# A minibinder for a sigma-70 region 4 domain-containing protein

The binder covers a largely helical surface where leucines and a phenylalanine lie among polar and charged side chains. That surface belongs to an RNA polymerase sigma-70 region 4 domain-containing protein. All structures and binding outcomes here come from computation, and none has been measured.

Target sequence: MDFRQRLEELHTIGLLMASFEAELKKDRQLCSSLPSALANVEQAHLKRIEELQGQQQAMLDLISKLDNPTYRRLLLERYQNGRGWKEVADLIGYSLSNTYRLHKKALERLENINEQEAS

Starting binder, 94 residues: GLTEDEAEELVKRIANPDVDPKIKEYIVRVVAAAVRSGRLSAKKADERFDELLEEGEADDEVKDLARMFKFLIDPDSPAGKIFGEKLKAAREAQ

Backbone model:
Amino acid sequence: MDFRQRLEELHTIGLLMASFEAELKKDRQLCSSLPSALANVEQAHLKRIEELQGQQQAMLDLISKLDNPTYRRLLLERYQNGRGWKEVADLIGYSLSNTYRLHKKALERLENINEQEAS
Amino acid sequence: GLTEDEAEELVKRIANPDVDPKIKEYIVRVVAAAVRSGRLSAKKADERFDELLEEGEADDEVKDLARMFKFLIDPDSPAGKIFGEKLKAAREAQ
């Protein structure tokens, strides 16, 4: 999977994890009288949650290596929280134009860090 | 749980060729589960996947995922039967 695609999917991963966790909780409530059936459903959900959590954590770890806290905040609000560019600009306290410039710089820095670790 | 706006957002990602196939499968599973639990409108979800199924004539992956949704909510539907037969054949081939 391309580095940019992993970043772009961060929000989706969060929604899926929360949804599988909700379904696990409901399945435990509904299947309490059938322990073997519950175990199978529980294992499937836990495996999916664990897999998504690994993808999420790898990207969050990479973002955490950015020295610039504005870059970190920008990327997390944009890609983890799924915010529009106007919201991101308001949250980090910059104009929309400057937010786009900071976004470009943040991505360049993150990509360099990612390439250094792959080598 | 999953909201109608979040479901619409997720289903739209199924048509994106850059999205990981595993993520697309997981989207189908969470939307189907939310429909079965009553958290989402069955009619709205069905319409979203009908649109994908028609567009999926150009992409076998999207077509299969839309049929998987139909199977998960109604195995006896035409698309659900197609997916169910595919699943049965795959198990027998092992």

Each mutant is built on the incumbent, the best design so far, and compared with it. Substitutions are always in the binder.

## L2->E + R13->K

What happens with glutamate at position 2 and lysine at 13? The mutant ranks lower and is dropped. Loop residue L2 grazes target S19, whereas glutamate finds no stable partner. In helix 1, R13 rests against target T12, which lysine only brushes. Binder D20 also ends up near the like-charged target E9. Either substitution could be responsible.

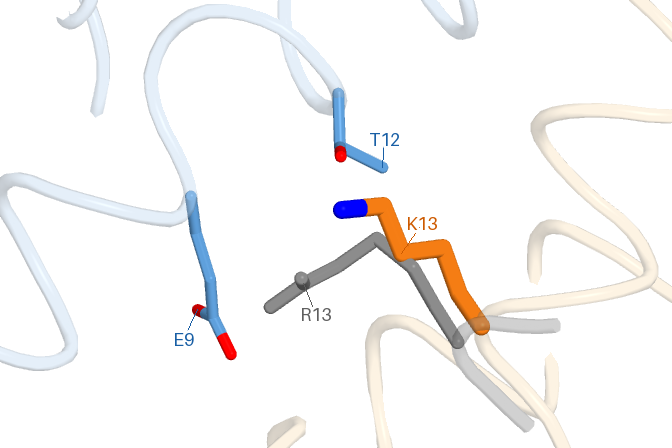
R13->K near target E9 and T12, with the old side chain gray, the new one orange and target residues blue. Dashes in these pictures mark polar contacts in a single prediction; a bond that most other predictions lack is treated as absent in the text.

## A34->V

Does a branched side chain at 34 matter? It is predicted to be harmless, without any gain, so the incumbent stays. Alanine and valine at this helix 2 position both just reach target E23. Binder S37 loses its packing and backbone hydrogen bond with target K26, apparently at little net cost.

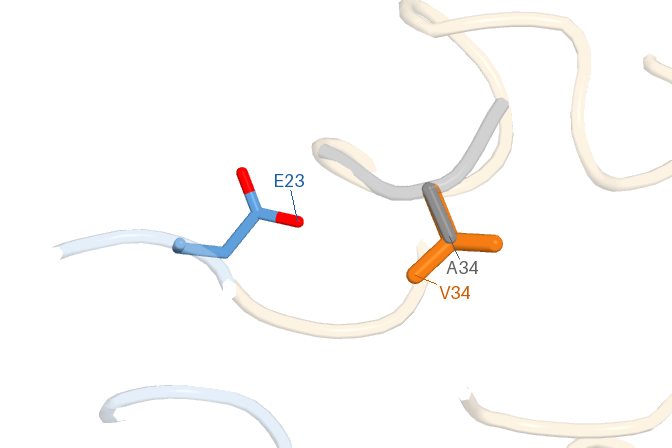
A34->V beside target E23.

## Y26->N

How does asparagine compare with tyrosine in helix 2? Predicted binding is stronger, and this mutant becomes the incumbent. Y26 lies against target L16, F20, R48 and L52 and hydrogen-bonds to target E51. Asparagine keeps only L16 and F20, while binder L2 settles against target S19. The lost contacts do not explain the gain, though a smaller side chain may let the helix seat more comfortably.

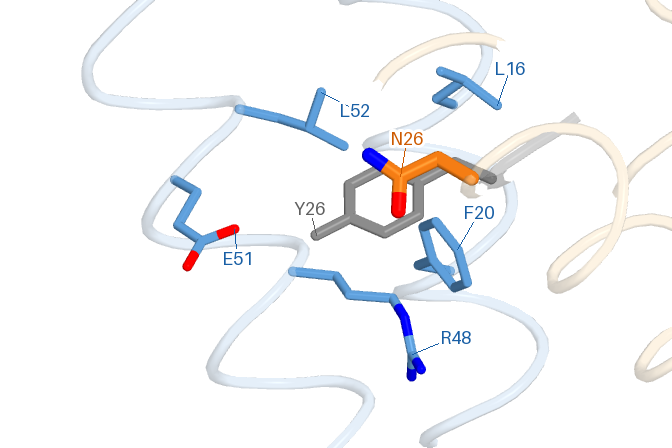
Y26->N among target L16, F20, R48, E51 and L52.

## I27->N + R39->K

What follows from asparagine at 27 and lysine at 39? The mutant ranks far lower and is discarded, with no reliable bound structure. In the incumbent, I27 of helix 2 grazes target L16, and loop residue R39 forms a salt bridge with target E23 near target K26. Lysine preserves the charge, so a polar group beside the leucine is the likelier problem, but the pair cannot be separated.

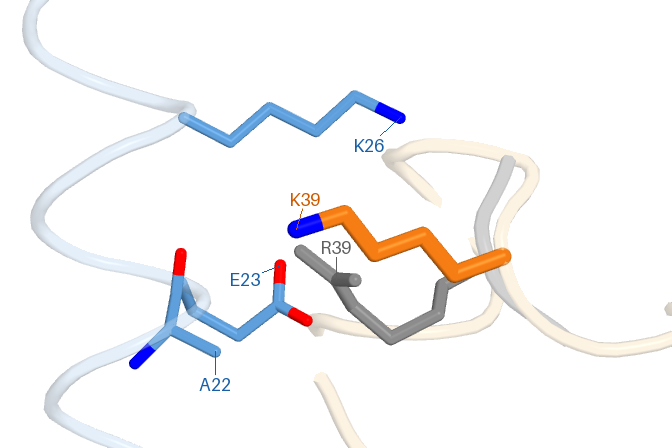
R39->K overlaid on the incumbent's pose, near target A22, E23 and K26.

## V19->A + R29->H

What do alanine at 19 and histidine at 29 do together? They are predicted to improve binding, and both are carried forward. Loop position 19 skims target Q5 and E9 before and after. In helix 2, R29 leans on target F20 and R48, bringing like charges together. Histidine keeps that packing and hydrogen-bonds to R48. Relief of repulsion is plausible, although neither substitution is tested alone.

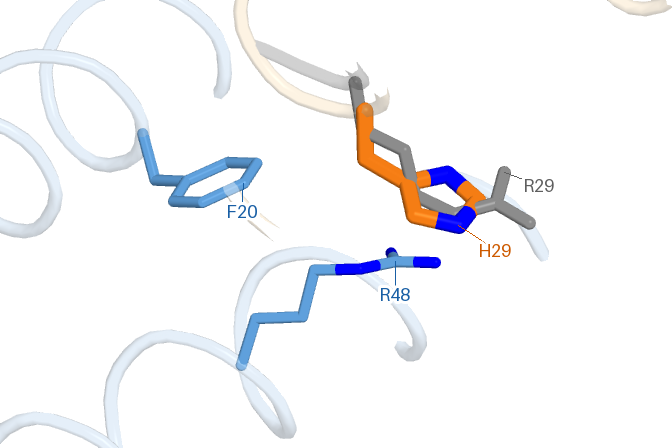
R29->H beside target F20 and R48.

## D18->N + H29->R

What if 18 becomes asparagine and 29 returns to arginine? Predicted binding is about the same, and the incumbent stays. Loop residue 18 keeps its backbone hydrogen bond with target Q5. Arginine still packs against target F20 and R48 but trades the hydrogen bond for like-charge proximity. Unless D18->N compensates, this weakens the case that histidine produced the previous gain.

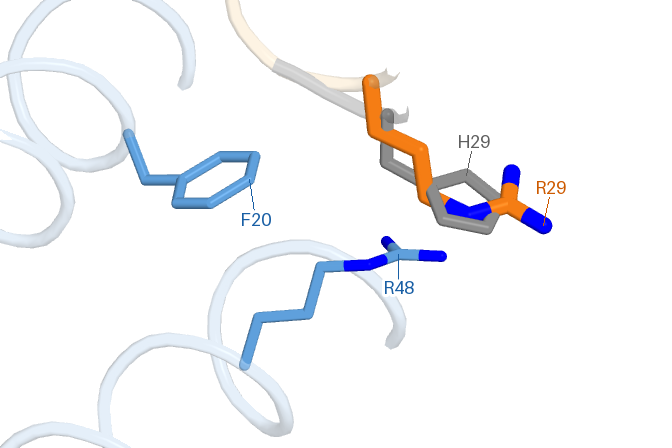
H29->R beside target F20 and R48.

## I23->D + V30->S

How do two polar side chains fare in helix 2? Predicted binding is much weaker, no dependable pose emerges, and the pair is rejected. I23 sits against target E9, I13 and L16, and V30 against target L16, S19 and F20. Both substitutions remove hydrophobic surface, and aspartate would also bring negative charge toward target E9. Their separate costs are unknown.

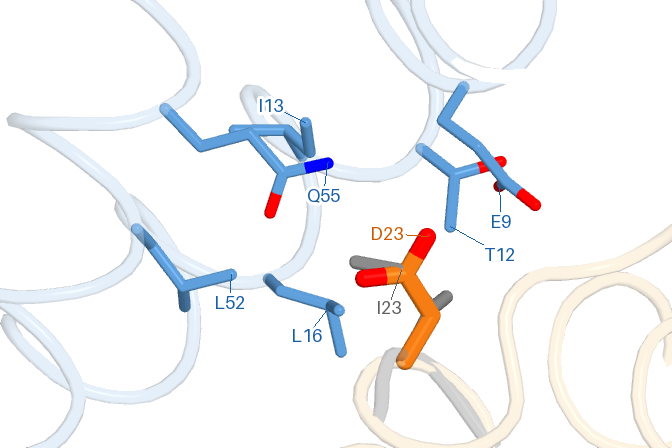
I23->D overlaid on the incumbent's pose, near target E9, I13 and L16.

## N26->L + A34->L

What comes of leucines at 26 and 34? They are predicted to impair binding severely and are not kept. In the incumbent, N26 touches target F20 and A34 lies at the edge of target E23; the mutant has no trustworthy placement. Crowding could explain this, but the larger tyrosine does fit at 26 in the starting design, so size there is not the whole story.

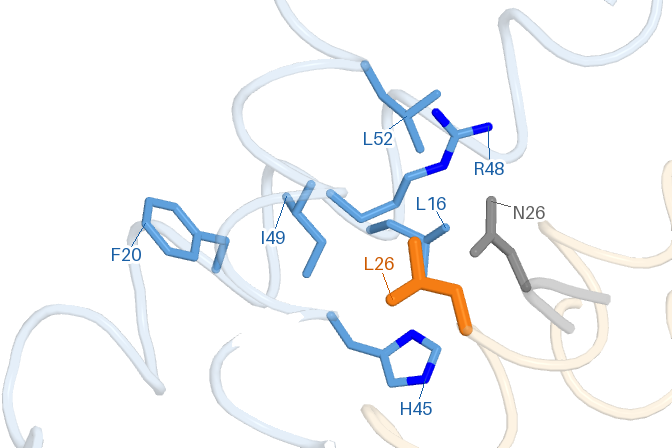
N26->L near target L16, F20, R48 and L52.

## L2->V + A19->M

What is the effect of valine and methionine at these loop positions? The mutant ranks much lower and is set aside. L2 packs against target L15 and S19, while valine only brushes S19. Methionine, like alanine, hardly reaches target Q5 and E9. Binder R13 swaps its salt bridge with target E9 for a hydrogen bond to target T12, and binder I23 leaves target L16. These shifts may matter more than the local changes.

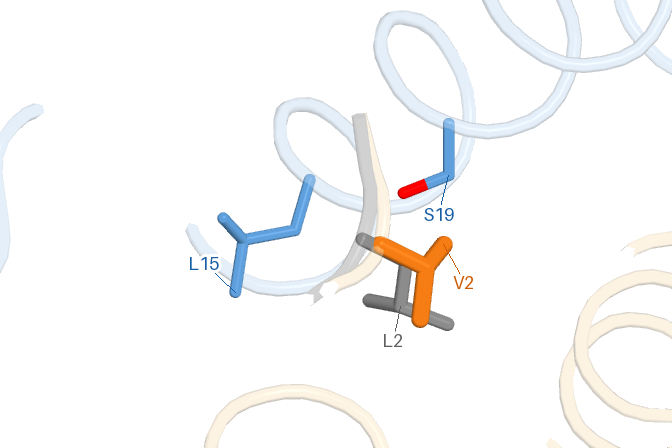
L2->V near target L15 and S19.

## L2->T + V30->A

And with threonine at 2 and alanine at 30? The pair is predicted to boost binding and gives the new incumbent. Threonine gives up leucine's contacts with target L15 and S19, and alanine retains only target F20, releasing L16 and S19.

Elsewhere, binder E9 gains packing against target L15, binder A34 a backbone hydrogen bond with target E23, and binder R39 packing against target A22. Binder R13 slips off target T12, and binder N26 off target F20. The binder seems to reseat itself, perhaps around the smaller residue at 30, though the credit belongs to the pair.

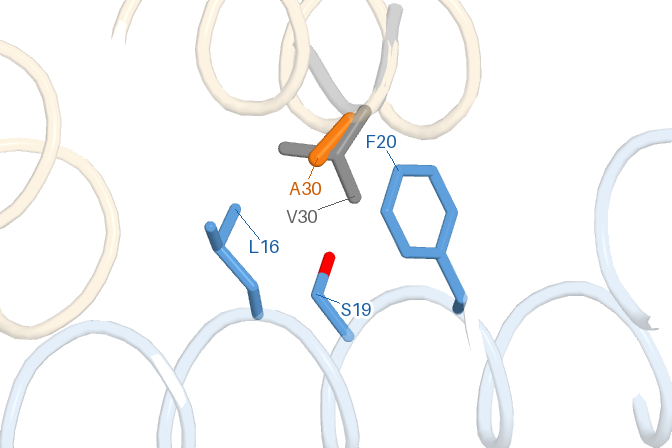
V30->A facing target L16, S19 and F20.

## I23->R

What does arginine do at 23? It is predicted to be very harmful, leaving no credible complex, and the incumbent stands. Isoleucine nestles against target E9, I13 and L16. Arginine could in principle pair with that glutamate, but it would put charge against two hydrophobic residues. Together with the aspartate mutant, this suggests that the site needs a nonpolar side chain.

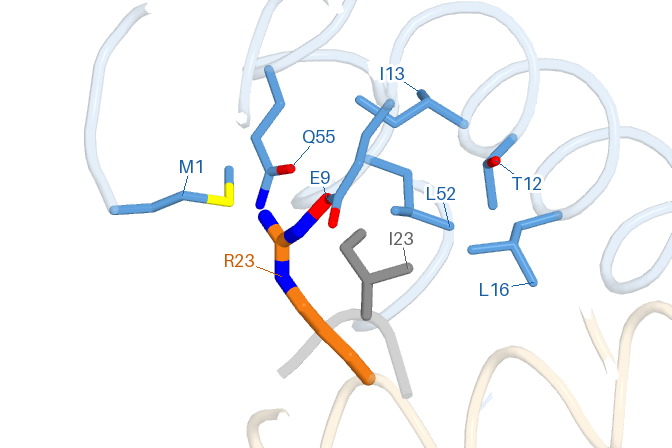
I23->R near target E9, I13 and L16.

## I27->Y

How does an aromatic ring fare at 27? The mutant ranks far lower, cannot be placed with confidence, and is dropped. In the incumbent, I27 packs against target L16. Tyrosine is bulkier and carries a hydroxyl, and the earlier asparagine is also polar, so the position appears to suit a compact aliphatic residue.

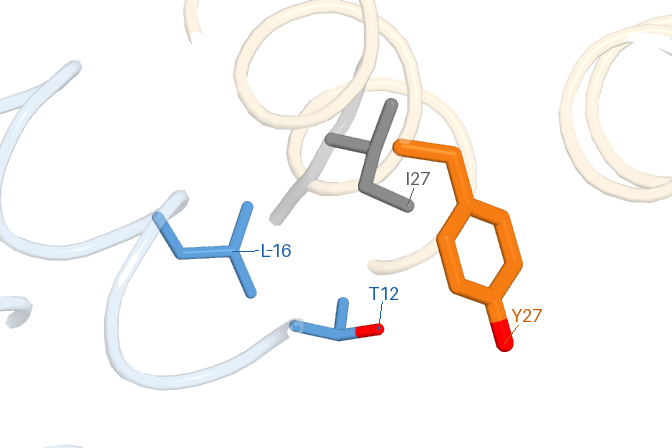
I27->Y near target T12 and L16.

## D18->E + E51->L

What changes with glutamate at 18 and leucine at 51? Predicted binding is essentially unchanged, and neither is adopted. The backbone hydrogen bond between binder residue 18 and target Q5 persists, as it does with asparagine, suggesting little dependence on the side chain. Binder position 51, in helix 3, makes no lasting target contact in either form.

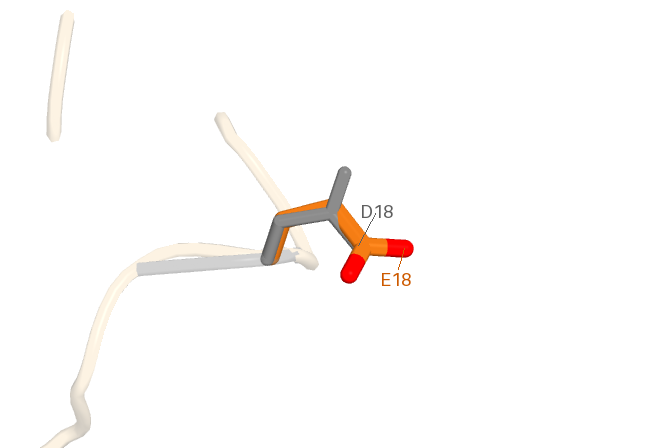
D18->E, with no target residue close enough to be drawn.

## L10->F

What if helix 1 presents phenylalanine at 10? This is predicted to diminish binding sharply, so leucine stays. Both side chains pack against target L15 and L16. With the ring present, however, binder E6 and E9 lose target L15, and binder E9 loses its hydrogen bond to target H11. Binder N26 regains target F20. The extra bulk probably pries helix 1 away.

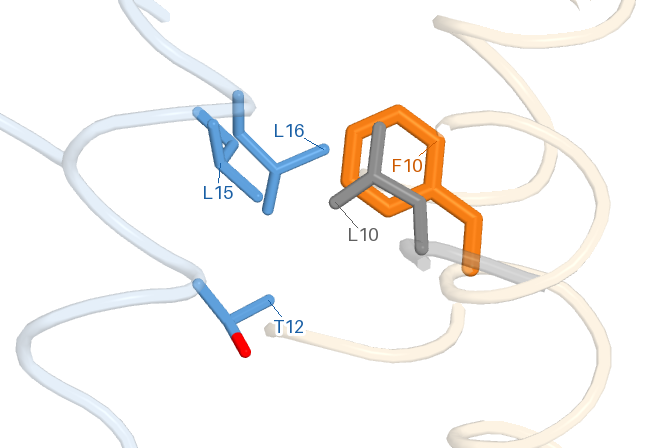
L10->F against target T12, L15 and L16.

## L10->Y + A30->Q

What results from tyrosine at 10 and glutamine at 30? Predicted binding is far weaker, with no convincing pose, and the mutant is discarded. L10 contacts target L15 and L16, and A30 contacts target F20. Both replacements add size and polarity against hydrophobic surface. Given the phenylalanine result, tyrosine might be enough to cause this, leaving glutamine's effect uncertain.

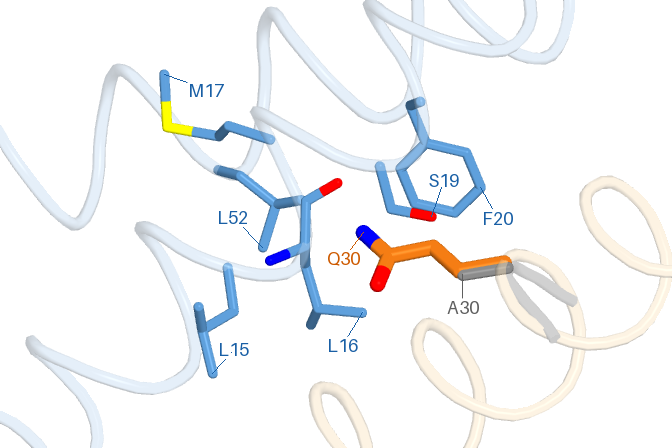
A30->Q overlaid on the incumbent's pose, near target L16, S19 and F20.

## E9->L + L10->A

How does moving the leucine one position along helix 1 work out? The mutant ranks far lower, lacks a reliable pose, and is rejected. Binder E9 hydrogen-bonds to target H11 and lies along target L15, while binder L10 covers target L15 and L16. Leucine cannot make that side-chain hydrogen bond, and alanine would cover less surface. Either loss could contribute.

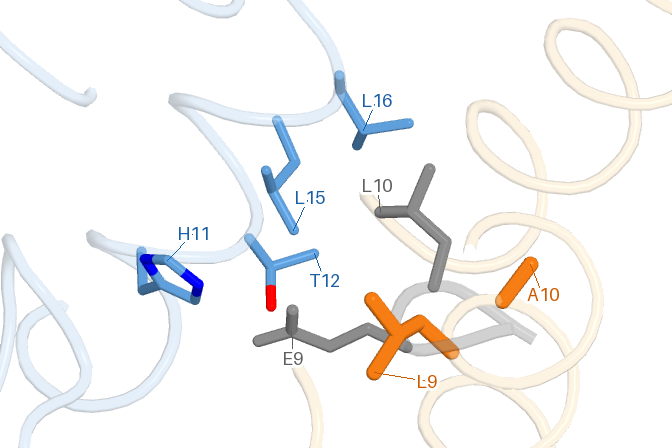
E9->L + L10->A overlaid on the incumbent's pose, near target H11, L15 and L16.

## E9->D

Does the length of the acid at binder position 9 matter? Shortening it is predicted to impair binding greatly, and glutamate is retained. Aspartate keeps the charge but loses both the hydrogen bond to target H11 and the packing against target L15. Binder I23 also leaves target I13, while binder N26 picks up target F20. Reach appears to count, and aspartate's weaker helix preference may add to the cost.

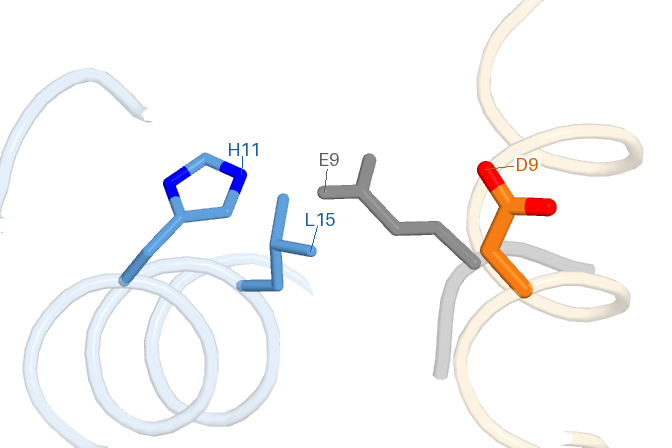
E9->D near target H11 and L15.

## R39->N

What does a short, neutral side chain do at 39? Predicted binding is weaker, and the incumbent remains. Arginine stretches across target A22, E23 and K26 and forms a salt bridge with E23; asparagine offers only a hydrogen bond to E23. Binder A34 loses its backbone bond with that glutamate too. New contacts from binder T2 to target S19 and binder N26 to target F20 apparently do not compensate.

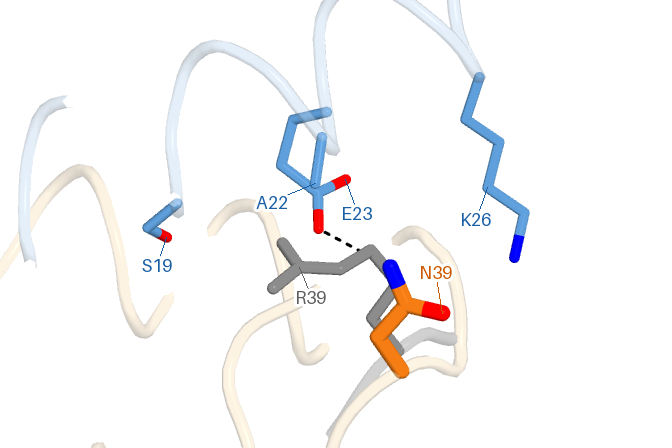
R39->N near target S19, A22, E23 and K26.

## The overall best design

The best design combines L2->T, V19->A, Y26->N, R29->H and V30->A. It ranks far higher than the start, and its interface is predicted with confidence.

Final sequence: GTTEDEAEELVKRIANPDADPKIKENIVHAVAAAVRSGRLSAKKADERFDELLEEGEADDEVKDLARMFKFLIDPDSPAGKIFGEKLKAAREAQ

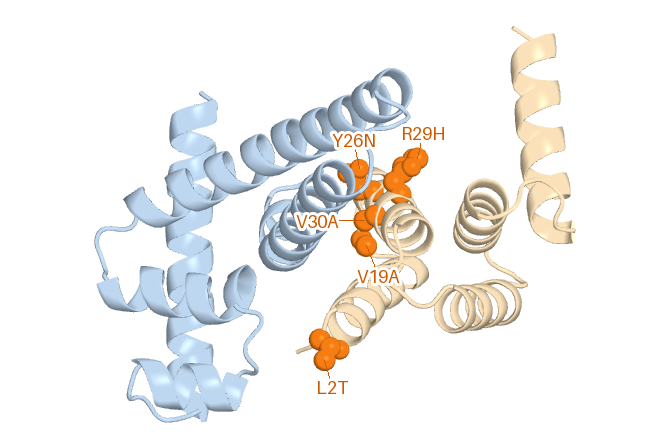
The final complex, with the target pale blue, the binder pale orange and side chains that differ from the start as orange spheres.

## What this target wants

The predictions favor a close aliphatic fit around target I13, L15 and L16, supplied by binder L10, I23 and I27. Aromatic rings at 10 or 27 and charge at 23 are best avoided. Beside this core, they favor glutamate at binder position 9, long enough to reach target H11, and arginine at 39, paired with target E23.

Near target F20, the favored design has asparagine at binder position 26, histidine at 29 and alanine at 30. Only asparagine's advantage over tyrosine is isolated, and arginine at 29 may serve as well as histidine. Binder positions 18 and 51 appear tolerant, and 34 accepts valine. Overall, the predictions favor side chains that let both binder helices sit snugly, even when larger ones would touch more of the target.